Scientist: The target is an Hfq-related domain-containing protein from Cyanobacteriota: MTAFDTGFPSVRQIQSFIKNKTPIEIGLMTNKTLEGVVKWQDQNCLSLVTTSQEKILVWIQAIAYIRYR

The starting antibody Fv, with heavy (HC) and light (LC) chains each numbered sequentially, is: VH: QVQLVQSGAEVKKPGASVKVSCKAFGYTFTDYEMHWVRQAPGQGLEWVGWIDPEDGDANYAQKFQGRVTMTRDTSISTAYMELSRLRSDDTAVYYCARPMSAWPRISGLGYWGQGTMVTVSS VL: DIQMTQSPSSVSASVGDRVTIACRASQSVSKYLNWYQQRPGKAPQLLIYAASNLQSGVPSRFSGSGSGTDFTLTINSLQPEDFATYYCQQSGTDPYTFGGGTKLEIK

Backbone model:
Amino acid sequence: MTAFDTGFPSVRQIQSFIKNKTPIEIGLMTNKTLEGVVKWQDQNCLSLVTTSQEKILVWIQAIAYIRYR
Amino acid sequence: QVQLVQSGAEVKKPGASVKVSCKAFGYTFTDYEMHWVRQAPGQGLEWVGWIDPEDGDANYAQKFQGRVTMTRDTSISTAYMELSRLRSDDTAVYYCARPMSAWPRISGLGYWGQGTMVTVSS
Amino acid sequence: DIQMTQSPSSVSASVGDRVTIACRASQSVSKYLNWYQQRPGKAPQLLIYAASNLQSGVPSRFSGSGSGTDFTLTINSLQPEDFATYYCQQSGTDPYTFGGGTKLEIK
């Protein structure tokens, strides 16, 4: 099992989203989209709070893209 | 229960400064941004800026940049907004307001102070 | 800055009517649009957040819709306590900006 590595640019970008409370759009591999803010991350998951205040645990392997402003 | 209690009305001359306070009750003061919104008599709402009480970081509408300073005192759960070089068109009710959640962009401003009337006249 | 244009600026309606208020943004704000009610002499109160989510304690006769640049607040079966001014506000980017307001008068 690979430890969570804060040296990766993708990990640091998501940490920036968490710190700045940046709203993002997550495109899933299924073509569905989620919109909200990331509360926390670990090696497998993002914890997302959606625009309807729904809490969703998103498995990173299911993510096709993240769009942000 | 969340409550925001603001300082009393102020009458100022042009060129002076005013400092409005907003004391927070019923929640952990440092967990949420504090926003400031003003309303000139008979007019709409205008956002002034926000402060993060945790670290004191603040962001202001460009219109107020250089004239407004937002501060806080975490020991008494109080936010402050100071507006300098006052003009007659700064006459307004000034509100403090808190987002409903720790994620302000995806929530609205759900808790408001009672407002502080600031009157600027010669 | 994102300009928010509200229409109409005022409306007069009867108890039981359906009222619709429009809000247009000068550029996309996605779903990051809130609605507030302000009664005379009072602070604003949050009604709708993120375009369509009803704030806790707000009657179900209020609803919001829209995304991007065009948003609508609808009041079904208007009640006497709904006499107020209504504001839209975008939170997608700093500075937060408000619409000019819609004053609702009950006949």
């Amino acid at each position: 099992m690979t430890a969570f590595d804060t040296g990766f640019p993708s990990v640091r970008q998501i940490q920036s989203f968490i710190k700045n409370k940046t709203p993002i759009e997550i495109g899933l591999m299924t073509n569905k989209t989620l919109e909200g803010v990331v509360k926390w991350q670990d090696q497998n998951c993002l914890s997302l709070v959606t625009t309807s205040q729904e809490k969703i645990l998103v498995w990173i392997q299911a993510i096709a893209y993240i769009r942000y402003r | 229960q969340v409550q925001l209690v603001q300082s009393g009305a102020e009458v100022k001359k042009p060129g002076a400064s005013v400092k409005v306070s907003c004391k927070a009750f019923g929640y952990t003061f440092t967990d949420y941004e504090m926003h400031w919104v003003r309303q000139a008599p008979g007019q709409g709402l205008e956002w002034v800026g926000w402060i993060d009480p945790e670290d004191g970081d603040a962001n202001y509408a460009q219109k107020f940049q250089g004239r407004v300073t937002m501060t806080r005192d975490t020991s008494i759960s109080t936010a402050y907004m100071e507006l300098s070089r006052l003009r007659s068109d700064d006459t307004a009710v000034y509100y403090c307001a808190r987002p409903m959640s720790a994620w302000p962009r995806i929530s609205g401003l759900g808790y408001w102070g009672q407002g502080t009337m600031v009157t600027v006249s010669s | 800055d994102i300009q928010m244009t509200q229409s109409p600026s005022s409306v007069s309606a009867s108890v039981g009517d359906r009222v619709t208020i429009a809000c247009r943004a000068s550029q996309s704000v996605s779903k990051y649009l809130n609605w507030y009610q302000q009664r005379p002499g009072k602070a604003p109160q949050l009604l709708i957040y993120a375009a369509s989510n009803l704030q806790s304690g707000v009657p179900s006769r209020f609803s919001g819709s829209g995304s991007g640049t065009d948003f609508t607040l609808t009041i079904n079966s208007l009640q006497p306590e709904d006499f107020a001014t209504y504001y839209c506000q975008q939170s997608g980017t700093d500075p937060y900006t408000f619409g000019g307001g819609t004053k609702l008068e009950i006949k």

Every structure and binding verdict here comes from computation rather than measurement.

LC G92, in CDR-L3, has no steady contact with the target. What would you expect from G92A?

Colleague: Stronger predicted binding, so this mutant becomes the parent sequence. Alanine only grazes target R69, which explains little, though it may stiffen the loop.

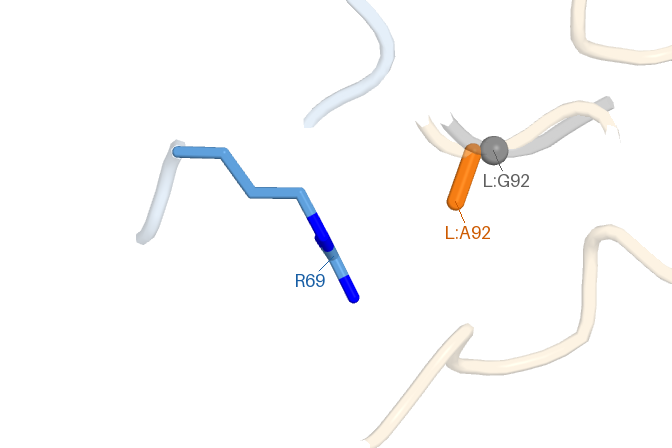
LC G92A near target R69, with the old side chain gray, the new one orange and target residues blue. Each close-up shows one of several predicted models, with close polar atoms joined by dashes; only those that persist from model to model count as bonds in the text.

Scientist: HC R105 in CDR-H3 rests against target P23, while LC V29 in CDR-L1 and LC A92 graze target R69. Would HC R105Y with LC V29T and A92G loosen the grip?

Colleague: Yes, the predicted grip loosens greatly. No reliable pose emerges. Undoing the helpful alanine may contribute, but the edits can't be separated.

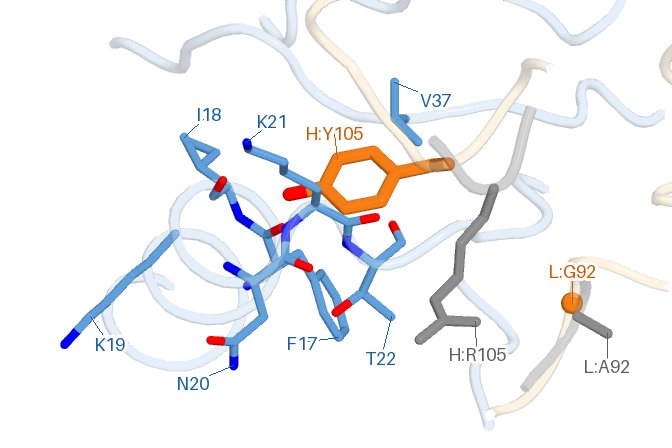
HC R105Y and LC A92G overlaid on the parent's pose, near target K21, T22 and V37.

Scientist: Does HC R105I alone, replacing that arginine against target P23, reduce affinity?

Colleague: Yes, predicted affinity falls sharply. The antibody has no clear placement, so perhaps a short, branched side chain can't replace arginine's reach or charge.

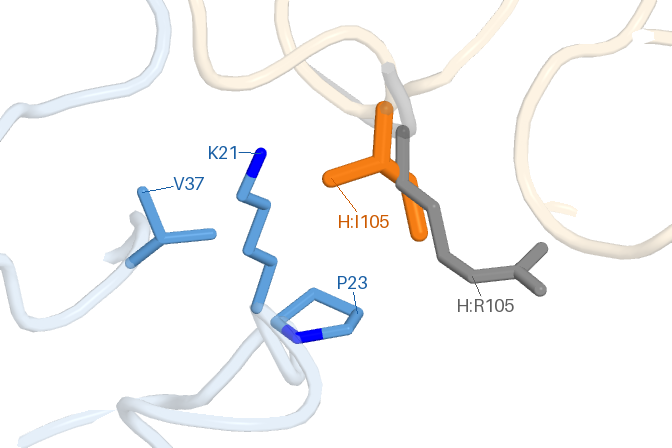
HC R105I beside target K21, P23 and V37.

Scientist: HC I106 in CDR-H3 lies against target V37 and V49, and its backbone hydrogen-bonds to target Q53. Is I106F an upgrade?

Colleague: No, it's a large predicted downgrade. The binding mode becomes uncertain. Both residues are hydrophobic, but a rigid ring may fit poorly against those strand valines.

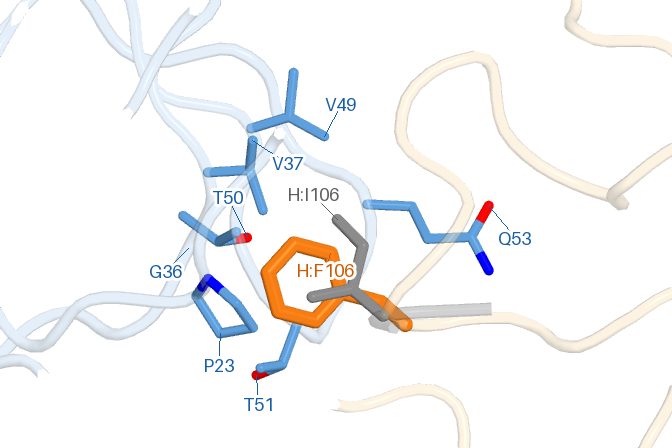
HC I106F among target V37, V49, T51 and Q53.

Scientist: HC S101 in CDR-H3 and LC T93 in CDR-L3 lack steady contacts, and LC A92 skims target R69. Does HC S101I with LC A92W and T93D improve or worsen binding?

Colleague: It improves predicted binding, and all three edits join the parent sequence. HC I101 meets target Q53, LC W92 spreads over target P23, I24, Y68 and R69, and LC D93 brushes target R69. Nearby, LC S30 switches its hydrogen bond from target E35 to E25, LC K31 settles against target E35, and LC Y32 bonds to the backbone of target I24. Tryptophan's broad ring plausibly fills space that alanine leaves empty, though this mutant isolates no single edit.

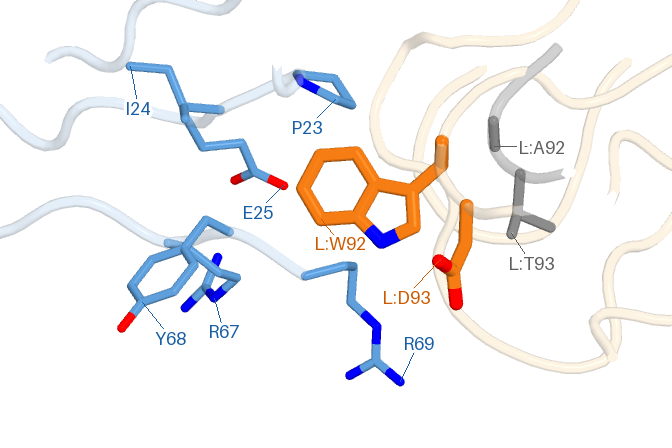
LC A92W and T93D with target P23, I24, Y68 and R69.

Scientist: HC A102 in CDR-H3 hydrogen-bonds through its backbone to target K21. Is A102E better, worse or the same?

Colleague: Better in the prediction, so it enters the parent sequence. The backbone bond persists, and no new contact at this position explains the gain. The acid may be drawn to the lysine's positive charge at a distance.

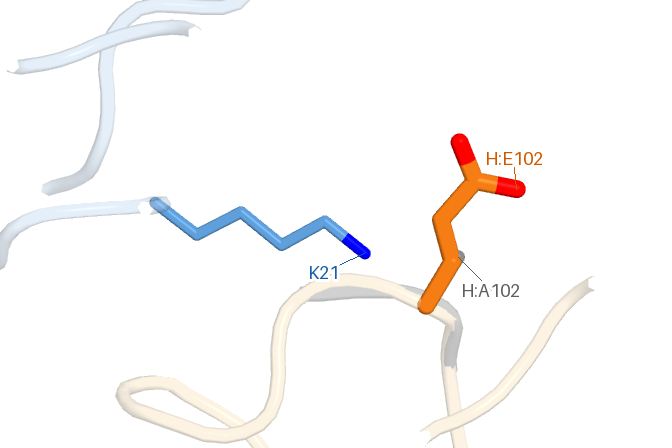
HC A102E beside target K21.

Scientist: HC I101 touches target Q53, HC E102 bonds to target K21, and LC S30 in CDR-L1 bonds to target E25. What would you expect from HC I101Q and E102D with LC S30E?

Colleague: Expect much weaker binding. There is no dependable pose to inspect, but glutamate near target E25 and E35 could be repelled. The HC edits may also cost something.

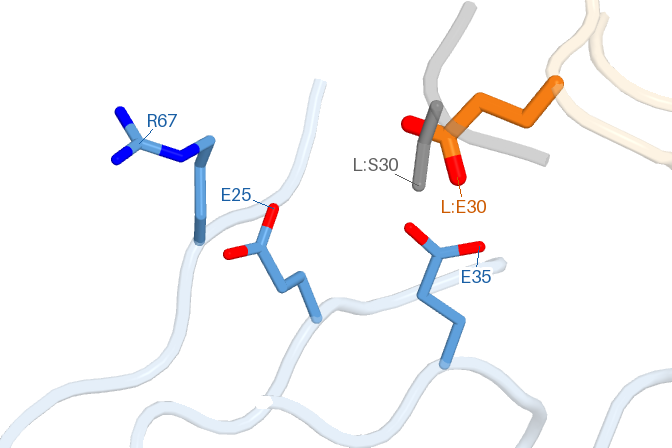
LC S30E near target E25, E35 and R67.

Scientist: LC W92 now covers target P23, I24, R67, Y68 and R69. Would the W92Y mutant lose grip?

Colleague: Yes, its modelled grip is far looser. Tyrosine keeps only target P23 and R69. LC K31 leaves target E35, and LC Y32 loses its bonds to the backbone of target I24 and G36. A new salt bridge from HC E33 to target K21 and hydrogen bonds from LC S30 and Y32 to target E35 don't compensate. The larger ring probably both covers this patch and positions CDR-L1.

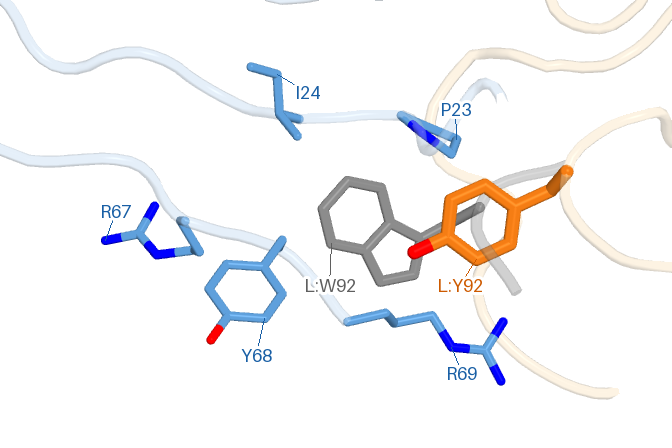
LC W92Y against target P23, I24, R67, Y68 and R69.

Scientist: Besides making those backbone bonds, LC Y32 in CDR-L1 contacts target P23, E35 and T51. Does combining LC Y32N and W92Y with HC E102W, beside target K21, reduce affinity?

Colleague: Yes, computed affinity drops steeply. No convincing complex forms. LC W92Y is already damaging alone, so the others' share is unclear.

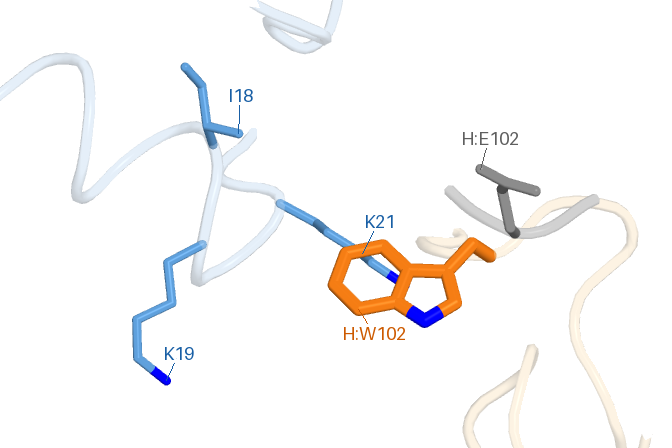
HC E102W overlaid on the parent's pose, near target I18, K19 and K21.

Scientist: Is LC Y32K alone, replacing the ring against target P23, E35 and T51, an upgrade over the parent sequence?

Colleague: No, it's a major predicted downgrade. The pose is unresolved. Lysine might seem suited to target E35, but it probably can't reproduce tyrosine's flat packing surface and hydrogen-bond geometry.

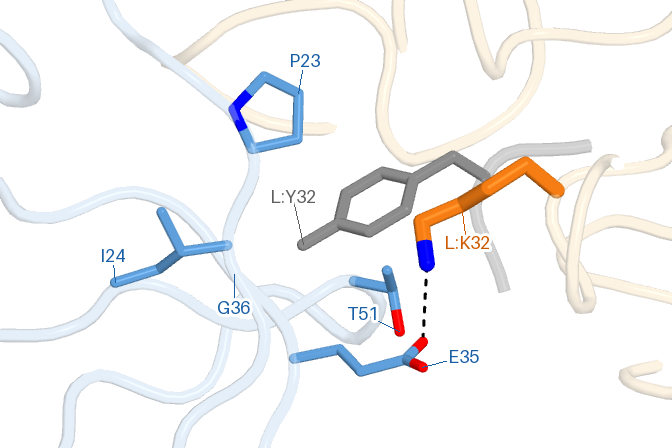
LC Y32K among target P23, I24, E35, G36 and T51.

Scientist: HC M100 in CDR-H3 has no lasting contact, HC I106 lies along target V37 and V49 to T51, and LC W92 covers the patch around target P23. Does HC M100R and I106F plus LC W92F improve or worsen binding?

Colleague: It greatly worsens predicted binding. No trustworthy arrangement appears. HC I106F could account for that alone, and shrinking the tryptophan may add to it.

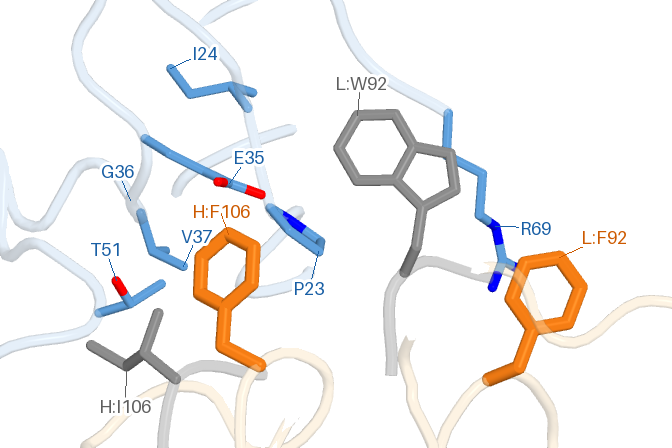
HC I106F and LC W92F with target P23, I24, V37, T51 and R69.

Scientist: HC P104 in CDR-H3 grazes target K21, LC S30 bonds to target E25, and LC K31 leans on target E35 and T51. Is HC P104E with LC S30K and K31H better, worse or the same?

Colleague: Far worse, by prediction. The contacts can't be read reliably. Losing proline may loosen CDR-H3, or the LC edits may disturb the fit of CDR-L1.

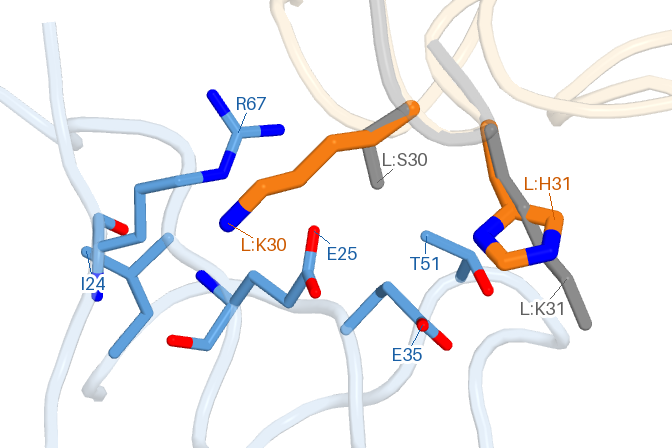
LC S30K and K31H overlaid on the parent's pose, near target E25, E35 and T51.

Scientist: LC framework residue Y49 contacts target Q53. LC N53 in CDR-L2 touches target S52 and bonds to the backbone of target T51, while LC S91 in CDR-L3 skims target P23. What would you expect from LC Y49L, N53A and S91L?

Colleague: Expect far weaker binding. LC L49 only brushes target T51 and Q53, LC A53 has no steady contact, and LC L91 still just skims target P23. The likely cost is a weaker hold on the target's T51 to Q53 stretch.

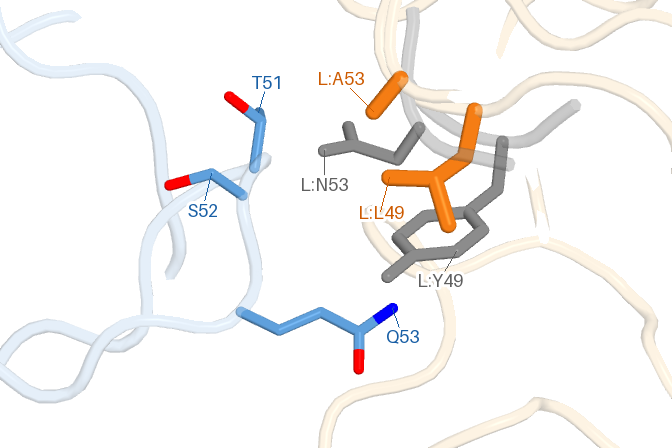
LC Y49L and N53A beside target T51, S52 and Q53.

Scientist: HC P104 grazes target K21, HC R105 meets target P23, and LC S30 bonds to target E25. Would HC P104L and R105H with LC S30G lose grip?

Colleague: Yes, the predicted grip slackens considerably. HC H105 contacts target P23 and V37 and bonds to the backbone of target K21, but HC L104 loses touch and LC G30 hardly reaches target E25. The hydrogen bonds from HC I106 to target Q53 and LC N53 to target T51 also vanish, suggesting a wider shift that outweighs histidine's gains.

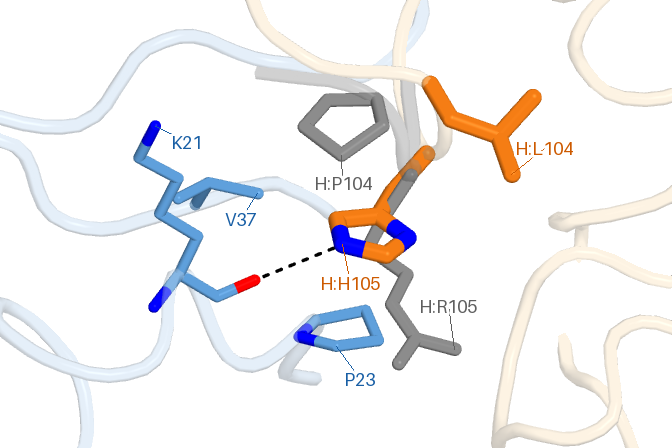
HC R105H and P104L near target K21, P23 and V37.

Scientist: LC S28 in CDR-L1 hydrogen-bonds to target R67. Does S28D reduce affinity?

Colleague: No, predicted affinity is about the same, and the parent sequence keeps serine. Aspartate rests against target R67 and forms a salt bridge, but the cost of shedding water may cancel the benefit.

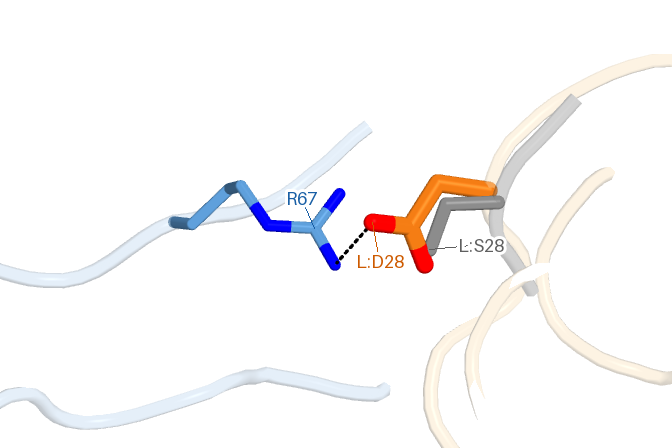
LC S28D beside target R67.

Scientist: HC S107 in CDR-H3 lightly touches target Q53. Is S107R an upgrade?

Colleague: No, it's a steep predicted downgrade. The antibody finds no definite position. Arginine may be too bulky so close to HC I106.

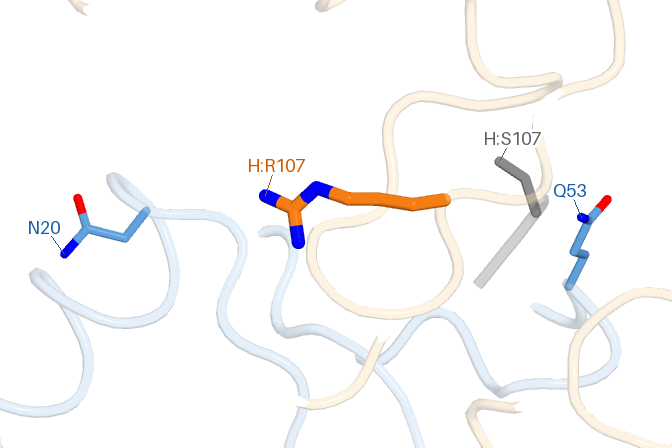
HC S107R overlaid on the parent's pose, near target N20 and Q53.

Scientist: LC K31 and Y32 both contact target E35 and T51, and LC Y49 meets target Q53. Do LC K31E, Y32F and Y49L together improve or worsen binding?

Colleague: They severely worsen computed binding. The pose is in doubt. Possible causes include repulsion from target E35, loss of the LC Y32 hydroxyl and thinner packing against target Q53.

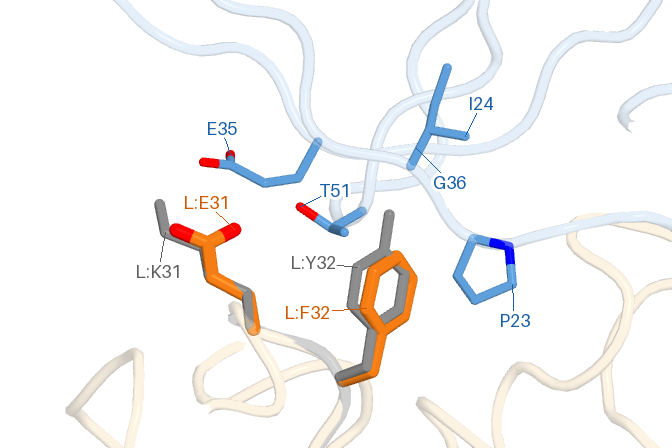
LC Y32F and K31E overlaid on the parent's pose, near target I24, E35, G36 and T51.

Scientist: LC Y49 and N53 hold target T51 to Q53, and LC W92 spans target P23, I24 and R67 to R69. Is LC Y49N, N53L and W92K better, worse or the same?

Colleague: Much worse in the prediction. No credible pose remains. Both patches probably suffer, and lysine would bring positive charge near target R67 and R69.

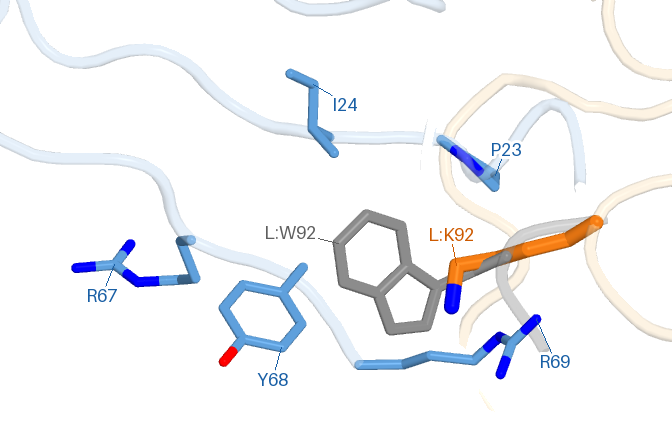
LC W92K near target P23, I24, R67, Y68 and R69.

Scientist: Which design ranks best overall?

Colleague: The one carrying HC S101I and A102E with LC G92W and T93D, predicted to bind far better than the start: VH: QVQLVQSGAEVKKPGASVKVSCKAFGYTFTDYEMHWVRQAPGQGLEWVGWIDPEDGDANYAQKFQGRVTMTRDTSISTAYMELSRLRSDDTAVYYCARPMIEWPRISGLGYWGQGTMVTVSS VL: DIQMTQSPSSVSASVGDRVTIACRASQSVSKYLNWYQQRPGKAPQLLIYAASNLQSGVPSRFSGSGSGTDFTLTINSLQPEDFATYYCQQSWDDPYTFGGGTKLEIK

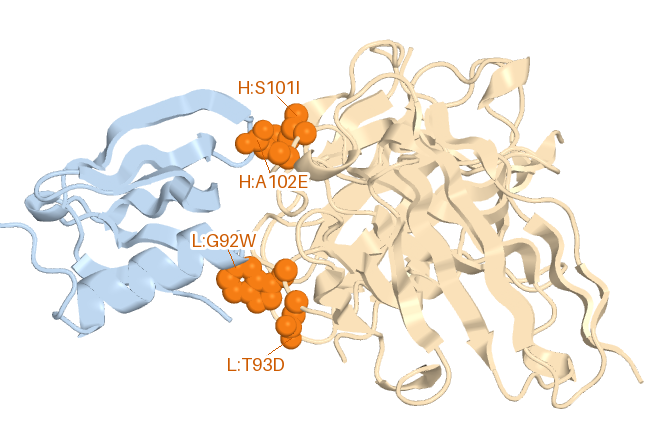
The whole final complex, with the target pale blue, the binder pale orange and side chains that differ from the start as orange spheres.

Scientist: What does this target want from a binder?

Colleague: In that confidently modelled interface, HC W103 and I106 cover target V37 and V49, while HC R105, LC Y32 and LC W92 surround target P23. Single edits show that the predictions favor arginine at HC 105, a branched aliphatic side chain at HC 106, tyrosine at LC 32 and tryptophan at LC 92. They also favor glutamate at HC 102 and a small residue at HC 107.

With evidence only from combined edits, they favor keeping HC I101 and LC Y49 and N53 along target T51 to Q53, LC S30 and K31 by target E25 and E35, and LC D93, which ends up salt-bridged to target R69. Avoid phenylalanine at HC 106, a smaller ring at LC 92 and, probably, acids facing the target's glutamates.